Engineer: An arginine on one of the target's helices meets a glutamate and aromatic rings from our nanobody. The target is an archaeal lipoate-protein ligase, possibly just one domain of it.

Target sequence: MHTQAMEKVEGGKLLVIKVDFGDKIEKVDITGDFFAHPEESIKEIEKRLAGIKKDFDEKEIAEELQKVIAEKGYQLIGLDAAAIARVLKKAVDQK

Starting nanobody: EVQLVESGGGVVQPGGSLRLSCVASRIDYEIYLMAWYRQTPGNQRDWLATISFLGYTDYADSVKGRFTVSRDNAKNTVYLQMNSLRPEDTALYYCRDHIEEYWGQGTLVTVSS

Computed backbone of the complex, before any changes:
Amino acid sequence: MHTQAMEKVEGGKLLVIKVDFGDKIEKVDITGDFFAHPEESIKEIEKRLAGIKKDFDEKEIAEELQKVIAEKGYQLIGLDAAAIARVLKKAVDQK
Amino acid sequence: EVQLVESGGGVVQPGGSLRLSCVASRIDYEIYLMAWYRQTPGNQRDWLATISFLGYTDYADSVKGRFTVSRDNAKNTVYLQMNSLRPEDTALYYCRDHIEEYWGQGTLVTVSS
Repeated sequence: MHTQAMEKVEGGKLLVIKVDFGDKIEKVDITGDFFAHPEESIKEIEKRLAGIKKDFDEKEIAEELQKVIAEKGYQLIGLDAAAIARVLKKAVDQK
Repeated sequence: EVQLVESGGGVVQPGGSLRLSCVASRIDYEIYLMAWYRQTPGNQRDWLATISFLGYTDYADSVKGRFTVSRDNAKNTVYLQMNSLRPEDTALYYCRDHIEEYWGQGTLVTVSS
């Protein structure tokens, strides 16, 4: 399935997540009005989400992403682990 | 430019165990969604197991309960623990990077009495 979800985050900035999934997430595409440093950090986050179950626990994924962001020292403005997990859950829950 | 390198294959008796390992040839290449496959002569590669970066796993029915995929992200390594081996498990075993679609060269597992 190919779905997407979006949410206006802090300051009216847009976050869009597109997802390809079956029983598991196959591909995630995160775009929007945010700053991410280093420039590859978003692609690295996307790759870490591949292969998780579509019925993932939102809080668990948010916590795991926060650990990765802290460990790697990613600098994200207008985007955080909670927003990624929340919008990804919206995307996989759509019909 | 990136090679996946499998190791740990060998000859083992039925009922025995082996542990396979998979690493990337480049120290700066981080592995993400990884899978194990096997192949017998004249046949397609059969999917066995997949493991996500976060540790989510899935298994083919033919190996469920006998094979366990795991990973050590600090060592950038994926493992396949194979227990209760049978002669039909004799094959060339490959790891695969499902993000960039790289394959390894394979490691041979022979199960014979």

Analyst: That is Arg48, numbering each chain sequentially rather than by an antibody scheme. Every structure and outcome here is computed, and none is confirmed by experiment. The nanobody's CDR1 lies over the target's Lys47 and Arg48, CDR2 extends to the Gly51 to Lys53 loop and the helix bearing Glu64, and CDR3 meets Lys47. Each variant is compared with the baseline, the best design so far.

Engineer: How would Y56K change the binder's engagement with the target?

Analyst: It greatly weakens predicted engagement. Tyr56 in CDR2 rests against the target's Ile52, Lys53 and Ile61 and hydrogen-bonds to Glu60. With lysine, no reliable binding arrangement emerges. Losing the ring probably costs nonpolar packing, and the target's Lys53 may repel the new charge.

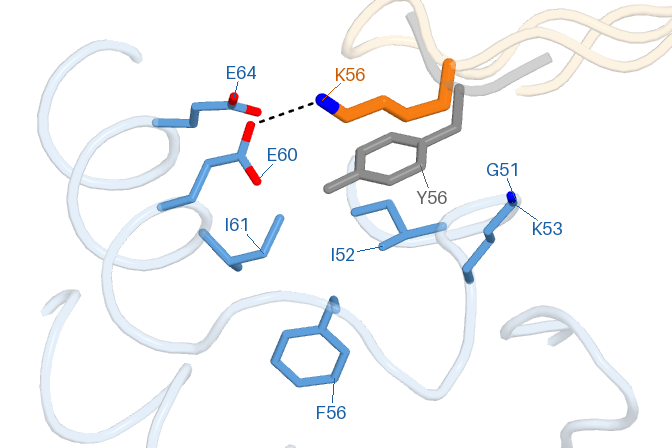
Y56K, with the old side chain gray, the new one orange, and target residues including Ile52, Lys53, Glu60 and Ile61 blue. Dashes in these pictures mark polar contacts in a single prediction; some don't hold up in repeat predictions, and the text doesn't count them.

Engineer: Would S52P/D58G tighten or loosen the grip on the target?

Analyst: Loosen it sharply, the prediction says. In CDR2, Ser52 touches the target's Gly51 and Asp58 touches its Lys24, but the variant cannot be placed with confidence. Proline restricts a backbone and glycine frees it, so either could distort the loop.

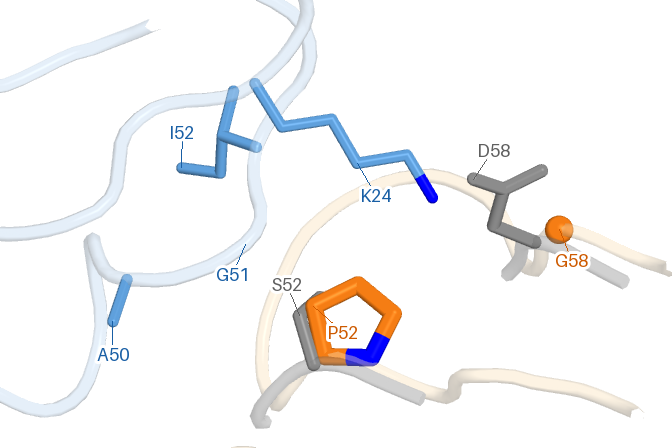
S52P/D58G beside the target's Lys24, Ala50, Gly51 and Ile52.

Engineer: Tell me whether L54I/Y56R affects how the binder binds.

Analyst: It seems to: predicted binding is much weaker. Leu54 in CDR2 lies against the target's Glu64, and neither that contact nor those of the binder's Tyr56 can be traced in the variant's uncertain pose. A positive charge again replaces the tyrosine, though the isoleucine may share the blame.

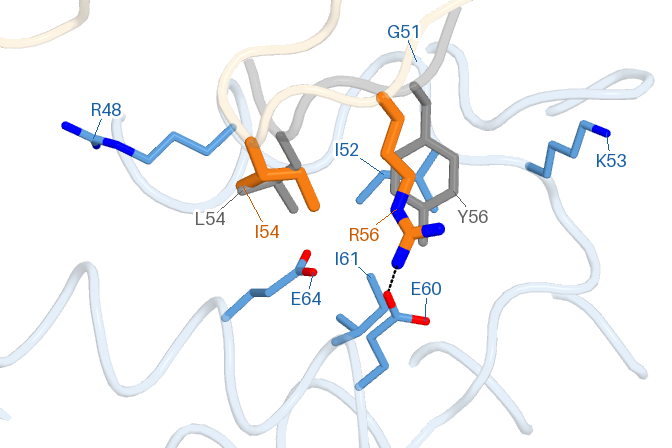
L54I/Y56R near the target's Ile52, Lys53, Ile61 and Glu64.

Engineer: Would the F53E/E100Y variant bind more weakly than the baseline, or more strongly?

Analyst: Far more weakly, by prediction. Phe53 in CDR2 leans on the target's Arg48, and Glu100 in CDR3 forms a salt bridge with its Lys47. Glutamate might seem a good partner for arginine, yet the variant finds no dependable pose. The missing ring, the missing bridge or both could be responsible.

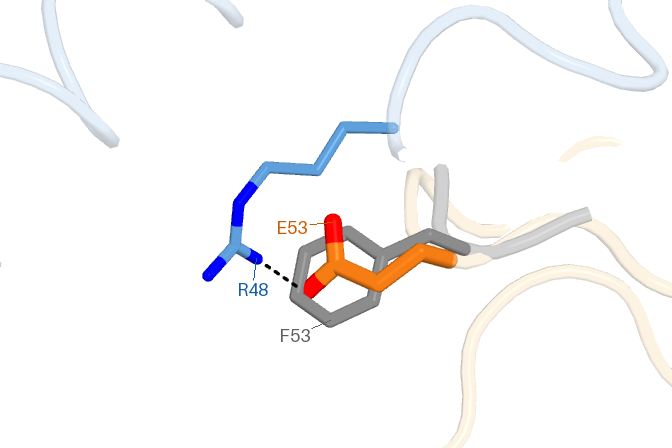
F53E beside the target's Arg48.

Engineer: What would F53Y/T57E do to engagement?

Analyst: It strengthens modelled engagement, and this pair joins the baseline. The binder's Tyr53 keeps a ring against the target's Arg48, while its residue 57 only grazes the target's Lys24 before and after. The binder's Tyr56 even loses its hydrogen bond to the target's Glu60. These contacts don't explain the gain, and neither substitution can take the credit alone.

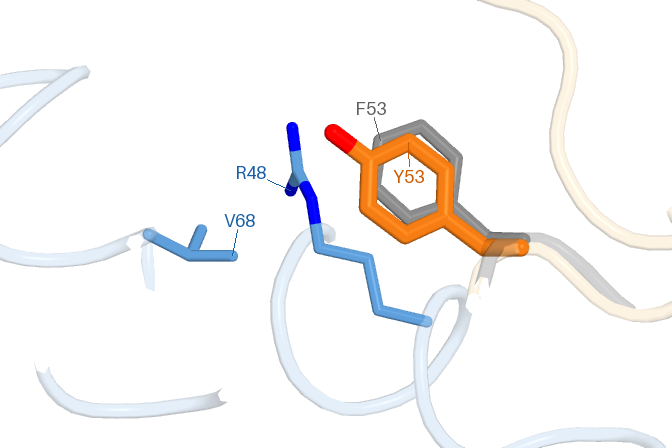
F53Y with the target's Arg48 and Val68.

Engineer: Does E30D make the grip tighter or looser?

Analyst: Looser, as computed. Glu30 in CDR1 forms salt bridges with the target's Arg48 and Lys72, and aspartate keeps them. The contacts leave the loss unexplained, although a side chain one carbon shorter may reach those partners with poorer geometry.

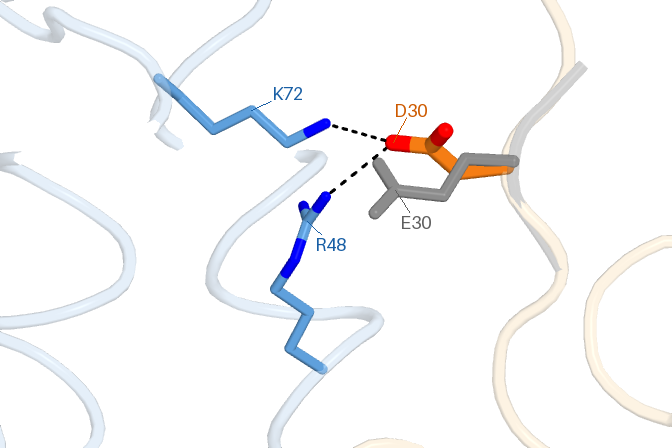
E30D with the target's Arg48 and Lys72.

Engineer: Does I99Q affect binding?

Analyst: Apparently so: predicted binding falls steeply. Ile99 in CDR3 sits against the target's Lys47, whereas glutamine leaves the complex without a trustworthy pose. Lysine has a long hydrocarbon stem beneath its charge, which plausibly suits a nonpolar neighbour better than an amide.

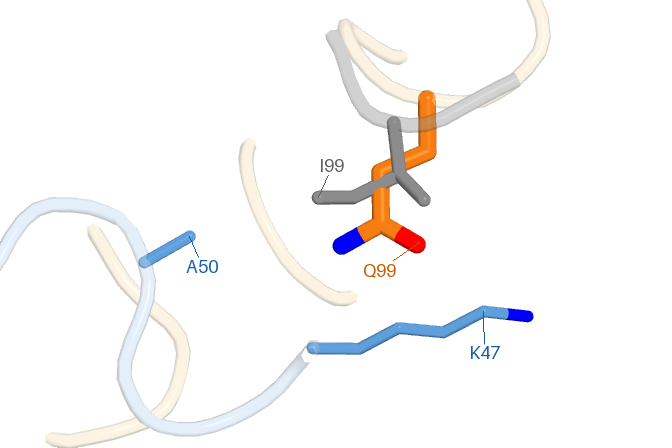
I99Q near the target's Lys47 and Ala50.

Engineer: Would L54F be weaker than the baseline, or stronger?

Analyst: Stronger, according to the prediction, so it is carried forward. In the baseline, the binder's Leu54 touches the target's Ile52 and Glu64. Phenylalanine instead contacts Arg48, Glu64, Leu65 and Val68. Its broad ring seems to fill the space between the target's helices, reaching nonpolar side chains that leucine misses.

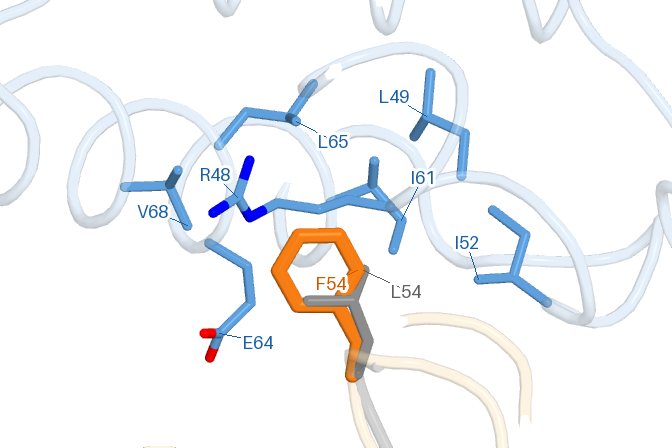
L54F among the target's Arg48, Ile52, Glu64, Leu65 and Val68.

Engineer: How would E30Y/Y32H alter engagement?

Analyst: It weakens computed engagement considerably. In CDR1, Tyr30 only brushes the target's Arg48 and Lys72, where glutamate makes salt bridges. His32 keeps Tyr32's packing against the target's Lys47 and Arg48 and adds a hydrogen bond to Glu44. Elsewhere, the binder's Tyr56 loses the target's Ile61. The lost bridges may outweigh both the new bond and the removal of a negative charge near the target's Glu44, but the pair can't be separated.

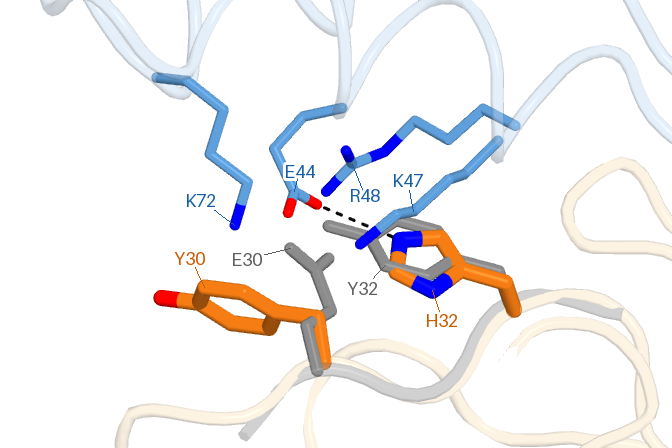
E30Y/Y32H with the target's Glu44, Lys47, Arg48 and Lys72.

Engineer: Would Y32L tighten the hold or loosen it?

Analyst: It is expected to loosen it. Leucine still touches the target's Lys47 and Arg48, so the partners alone give no reason. A flat aromatic face probably suits these long, positively charged side chains better than a branched aliphatic group does.

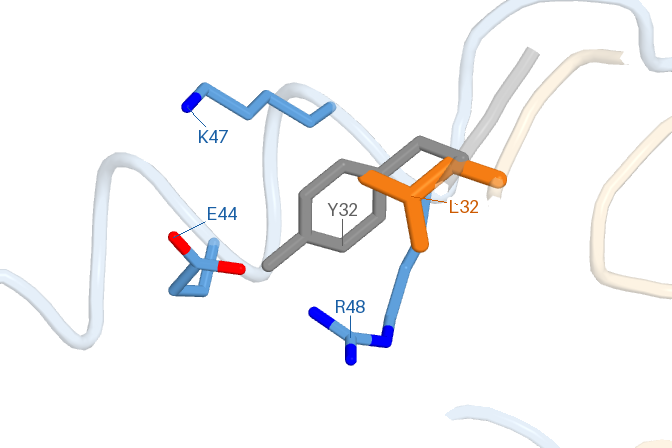
Y32L beside the target's Glu44, Lys47 and Arg48.

Engineer: Tell me whether F54L/E100D makes a difference.

Analyst: It seems to: modelled binding weakens. The binder's Leu54 returns to the target's Ile52 and Glu64, giving up Arg48, Leu65 and Val68. In CDR3, the shorter Asp100 scarcely reaches the target's Lys47, so that salt bridge goes too. Either loss could contribute.

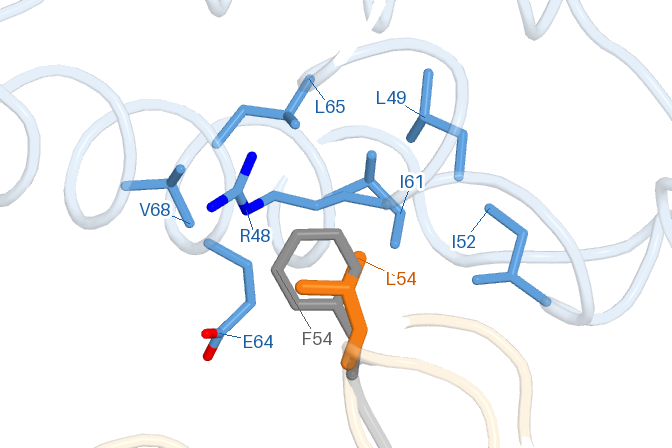
F54L near the target's Arg48, Ile52, Glu64, Leu65 and Val68.

Engineer: Is the F54I variant a weaker binder than the baseline, or a stronger one?

Analyst: Much weaker, as predicted. Of the phenylalanine's target partners, isoleucine keeps only Glu64. The binder's Tyr56 regains its hydrogen bond to the target's Glu60, without making up the difference. Being hydrophobic seems insufficient here, and branching next to the backbone may fit poorly.

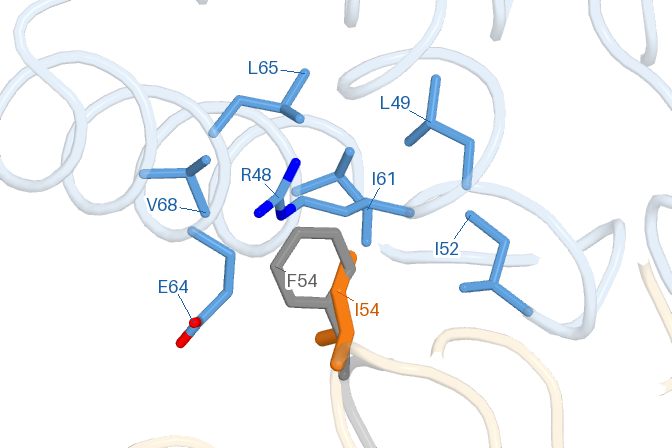
F54I with the target's Arg48, Glu64, Leu65 and Val68.

Engineer: How would Y56L/I99L change engagement?

Analyst: It markedly weakens predicted engagement. The binder's Leu56 retains the target's Ile52 and Lys53 but misses Ile61. The binder's Leu99 touches the target's Ala50 as well as Lys47, and its Asp58 gains a salt bridge to the target's Lys24. Given those gains, the lost tyrosine is the likelier cause, though it isn't isolated.

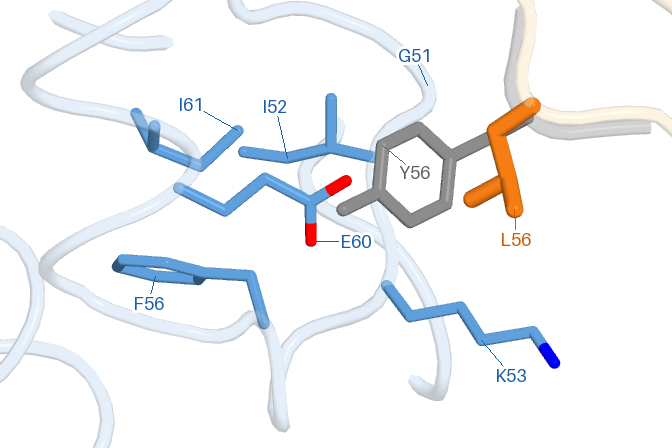
Y56L near the target's Ile52, Lys53, Glu60 and Ile61.

Engineer: Would Y32F/F54I firm up the grip or slacken it?

Analyst: Slacken it greatly, in the modelling. The binder's Phe32 still lies against the target's Lys47 and Arg48, but its Ile54 again reaches only the target's Glu64. CDR2 gains a hydrogen bond from Tyr56 to the target's Glu60 and a salt bridge from Asp58 to the target's Lys24, with no rescue. F54I alone causes a large loss, so this says little about the binder's Tyr32 hydroxyl.

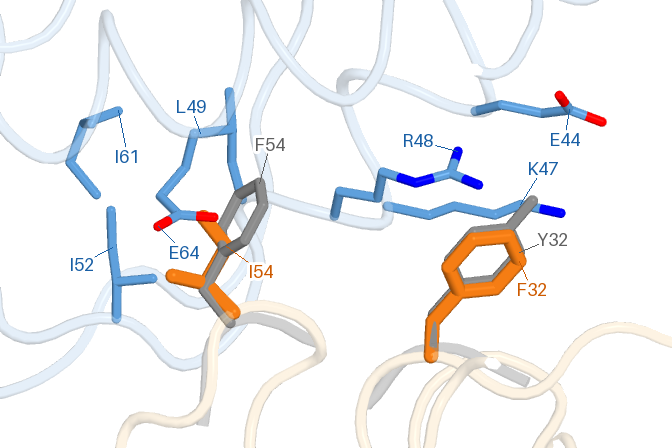
Y32F/F54I with the target's Lys47, Arg48, Ile52 and Glu64.

Engineer: Does H98R have any effect on binding?

Analyst: It appears to: predicted binding improves, and Arg98 enters the baseline. Neither histidine nor arginine at this CDR3 position keeps a consistent contact with the target, so the interface offers no explanation. An effect on loop shape is possible, but speculative.

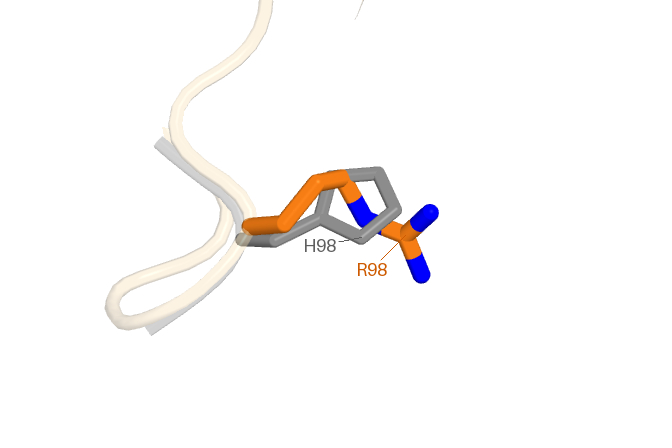
H98R, with no target residue close enough to be drawn.

Engineer: Would F54D bind more weakly or more strongly than that baseline?

Analyst: Far more weakly, by computation. The ring's packing against the target's Arg48, Glu64, Leu65 and Val68 gives way to an unresolved pose. Aspartate would put a small, charged group beside nonpolar side chains and the like-charged Glu64, which is probably costly.

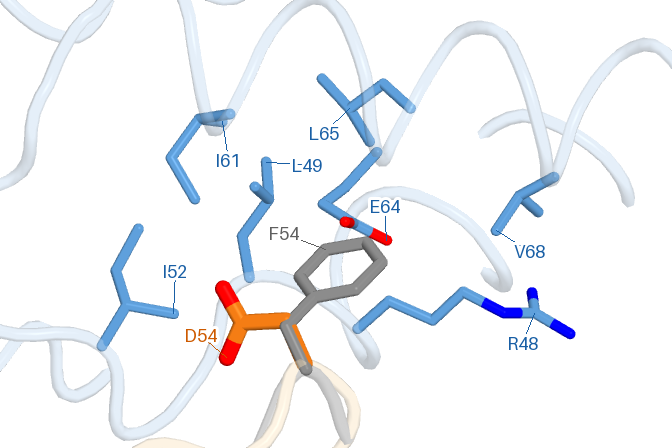
F54D laid onto the earlier design's pose, near the target's Arg48, Glu64, Leu65 and Val68.

Engineer: What does Y53F/F54G do to engagement?

Analyst: It severely weakens expected engagement. Both baseline rings touch the target's Arg48, and the variant has no convincing placement. The starting design accommodates Phe53, so suspicion falls on glycine, which leaves no side chain for the target's Leu65 and Val68 and may make CDR2 floppier.

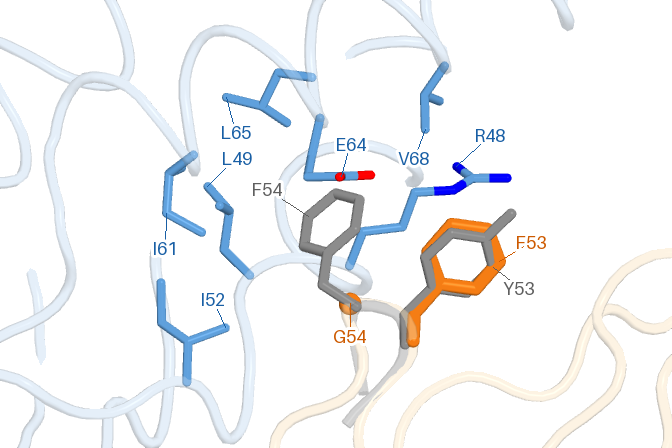
Y53F/F54G laid onto the earlier design's pose, beside the target's Arg48, Glu64, Leu65 and Val68.

Engineer: Would F54L by itself tighten or loosen the grip?

Analyst: Loosen it, in the prediction. Leucine touches the target's Glu64 but loses Arg48, Leu65 and Val68. This supports the value of the ring and suggests that F54L could account for the F54L/E100D result without help from the aspartate.

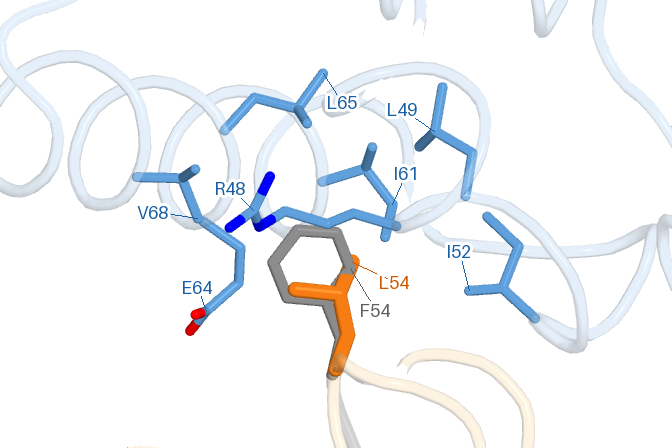
F54L among the target's Arg48, Glu64, Leu65 and Val68.

Engineer: Which design comes out best overall?

Analyst: The one carrying F53Y/L54F/T57E/H98R. It is predicted to bind far better than the start, with a confidently modelled interface.

Its sequence: EVQLVESGGGVVQPGGSLRLSCVASRIDYEIYLMAWYRQTPGNQRDWLATISYFGYEDYADSVKGRFTVSRDNAKNTVYLQMNSLRPEDTALYYCRDRIEEYWGQGTLVTVSS

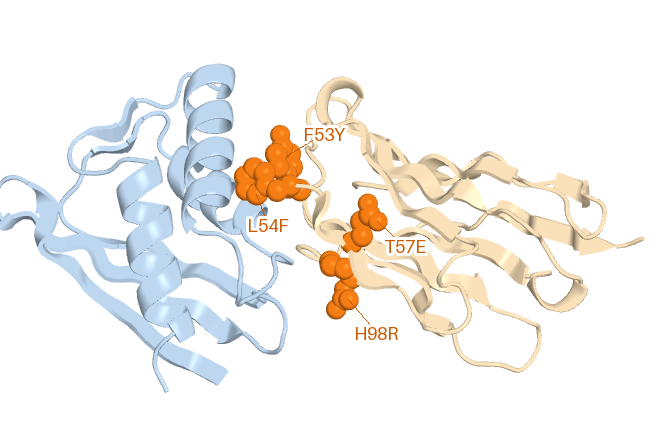
The whole final complex, with the target pale blue, the binder pale orange and side chains that differ from the start as orange spheres.

Engineer: So what does this target want from a binder?

Analyst: The predictions favor aromatic packing flanked by acidic side chains. The clearest preference is for phenylalanine at binder position 54, against the target's Arg48, Glu64, Leu65 and Val68. They also favor tyrosine at 56 over the target's Ile52, Lys53 and Ile61, where the hydrogen bond to Glu60 seems dispensable. Around the target's Lys47 and Arg48, the binder does best with Tyr32, a ring at 53 and nonpolar Ile99.

For charge, they favor the reach of the binder's Glu30 toward the target's Arg48 and Lys72. In the best design, the binder's Asp58 also pairs with the target's Lys24, while its Leu33 and Ser52 cover the target's Ala50 and Gly51. The binder's Arg98 and the F53Y/T57E pair are worth keeping, though the reasons are unclear.

The predictions argue against aliphatic or small residues at binder position 54, positive charge at 56, leucine at 32, glutamine at 99 and a shorter acid at 30. Extra polar contacts elsewhere do not rescue the variants that give up the ring at 54 or 56.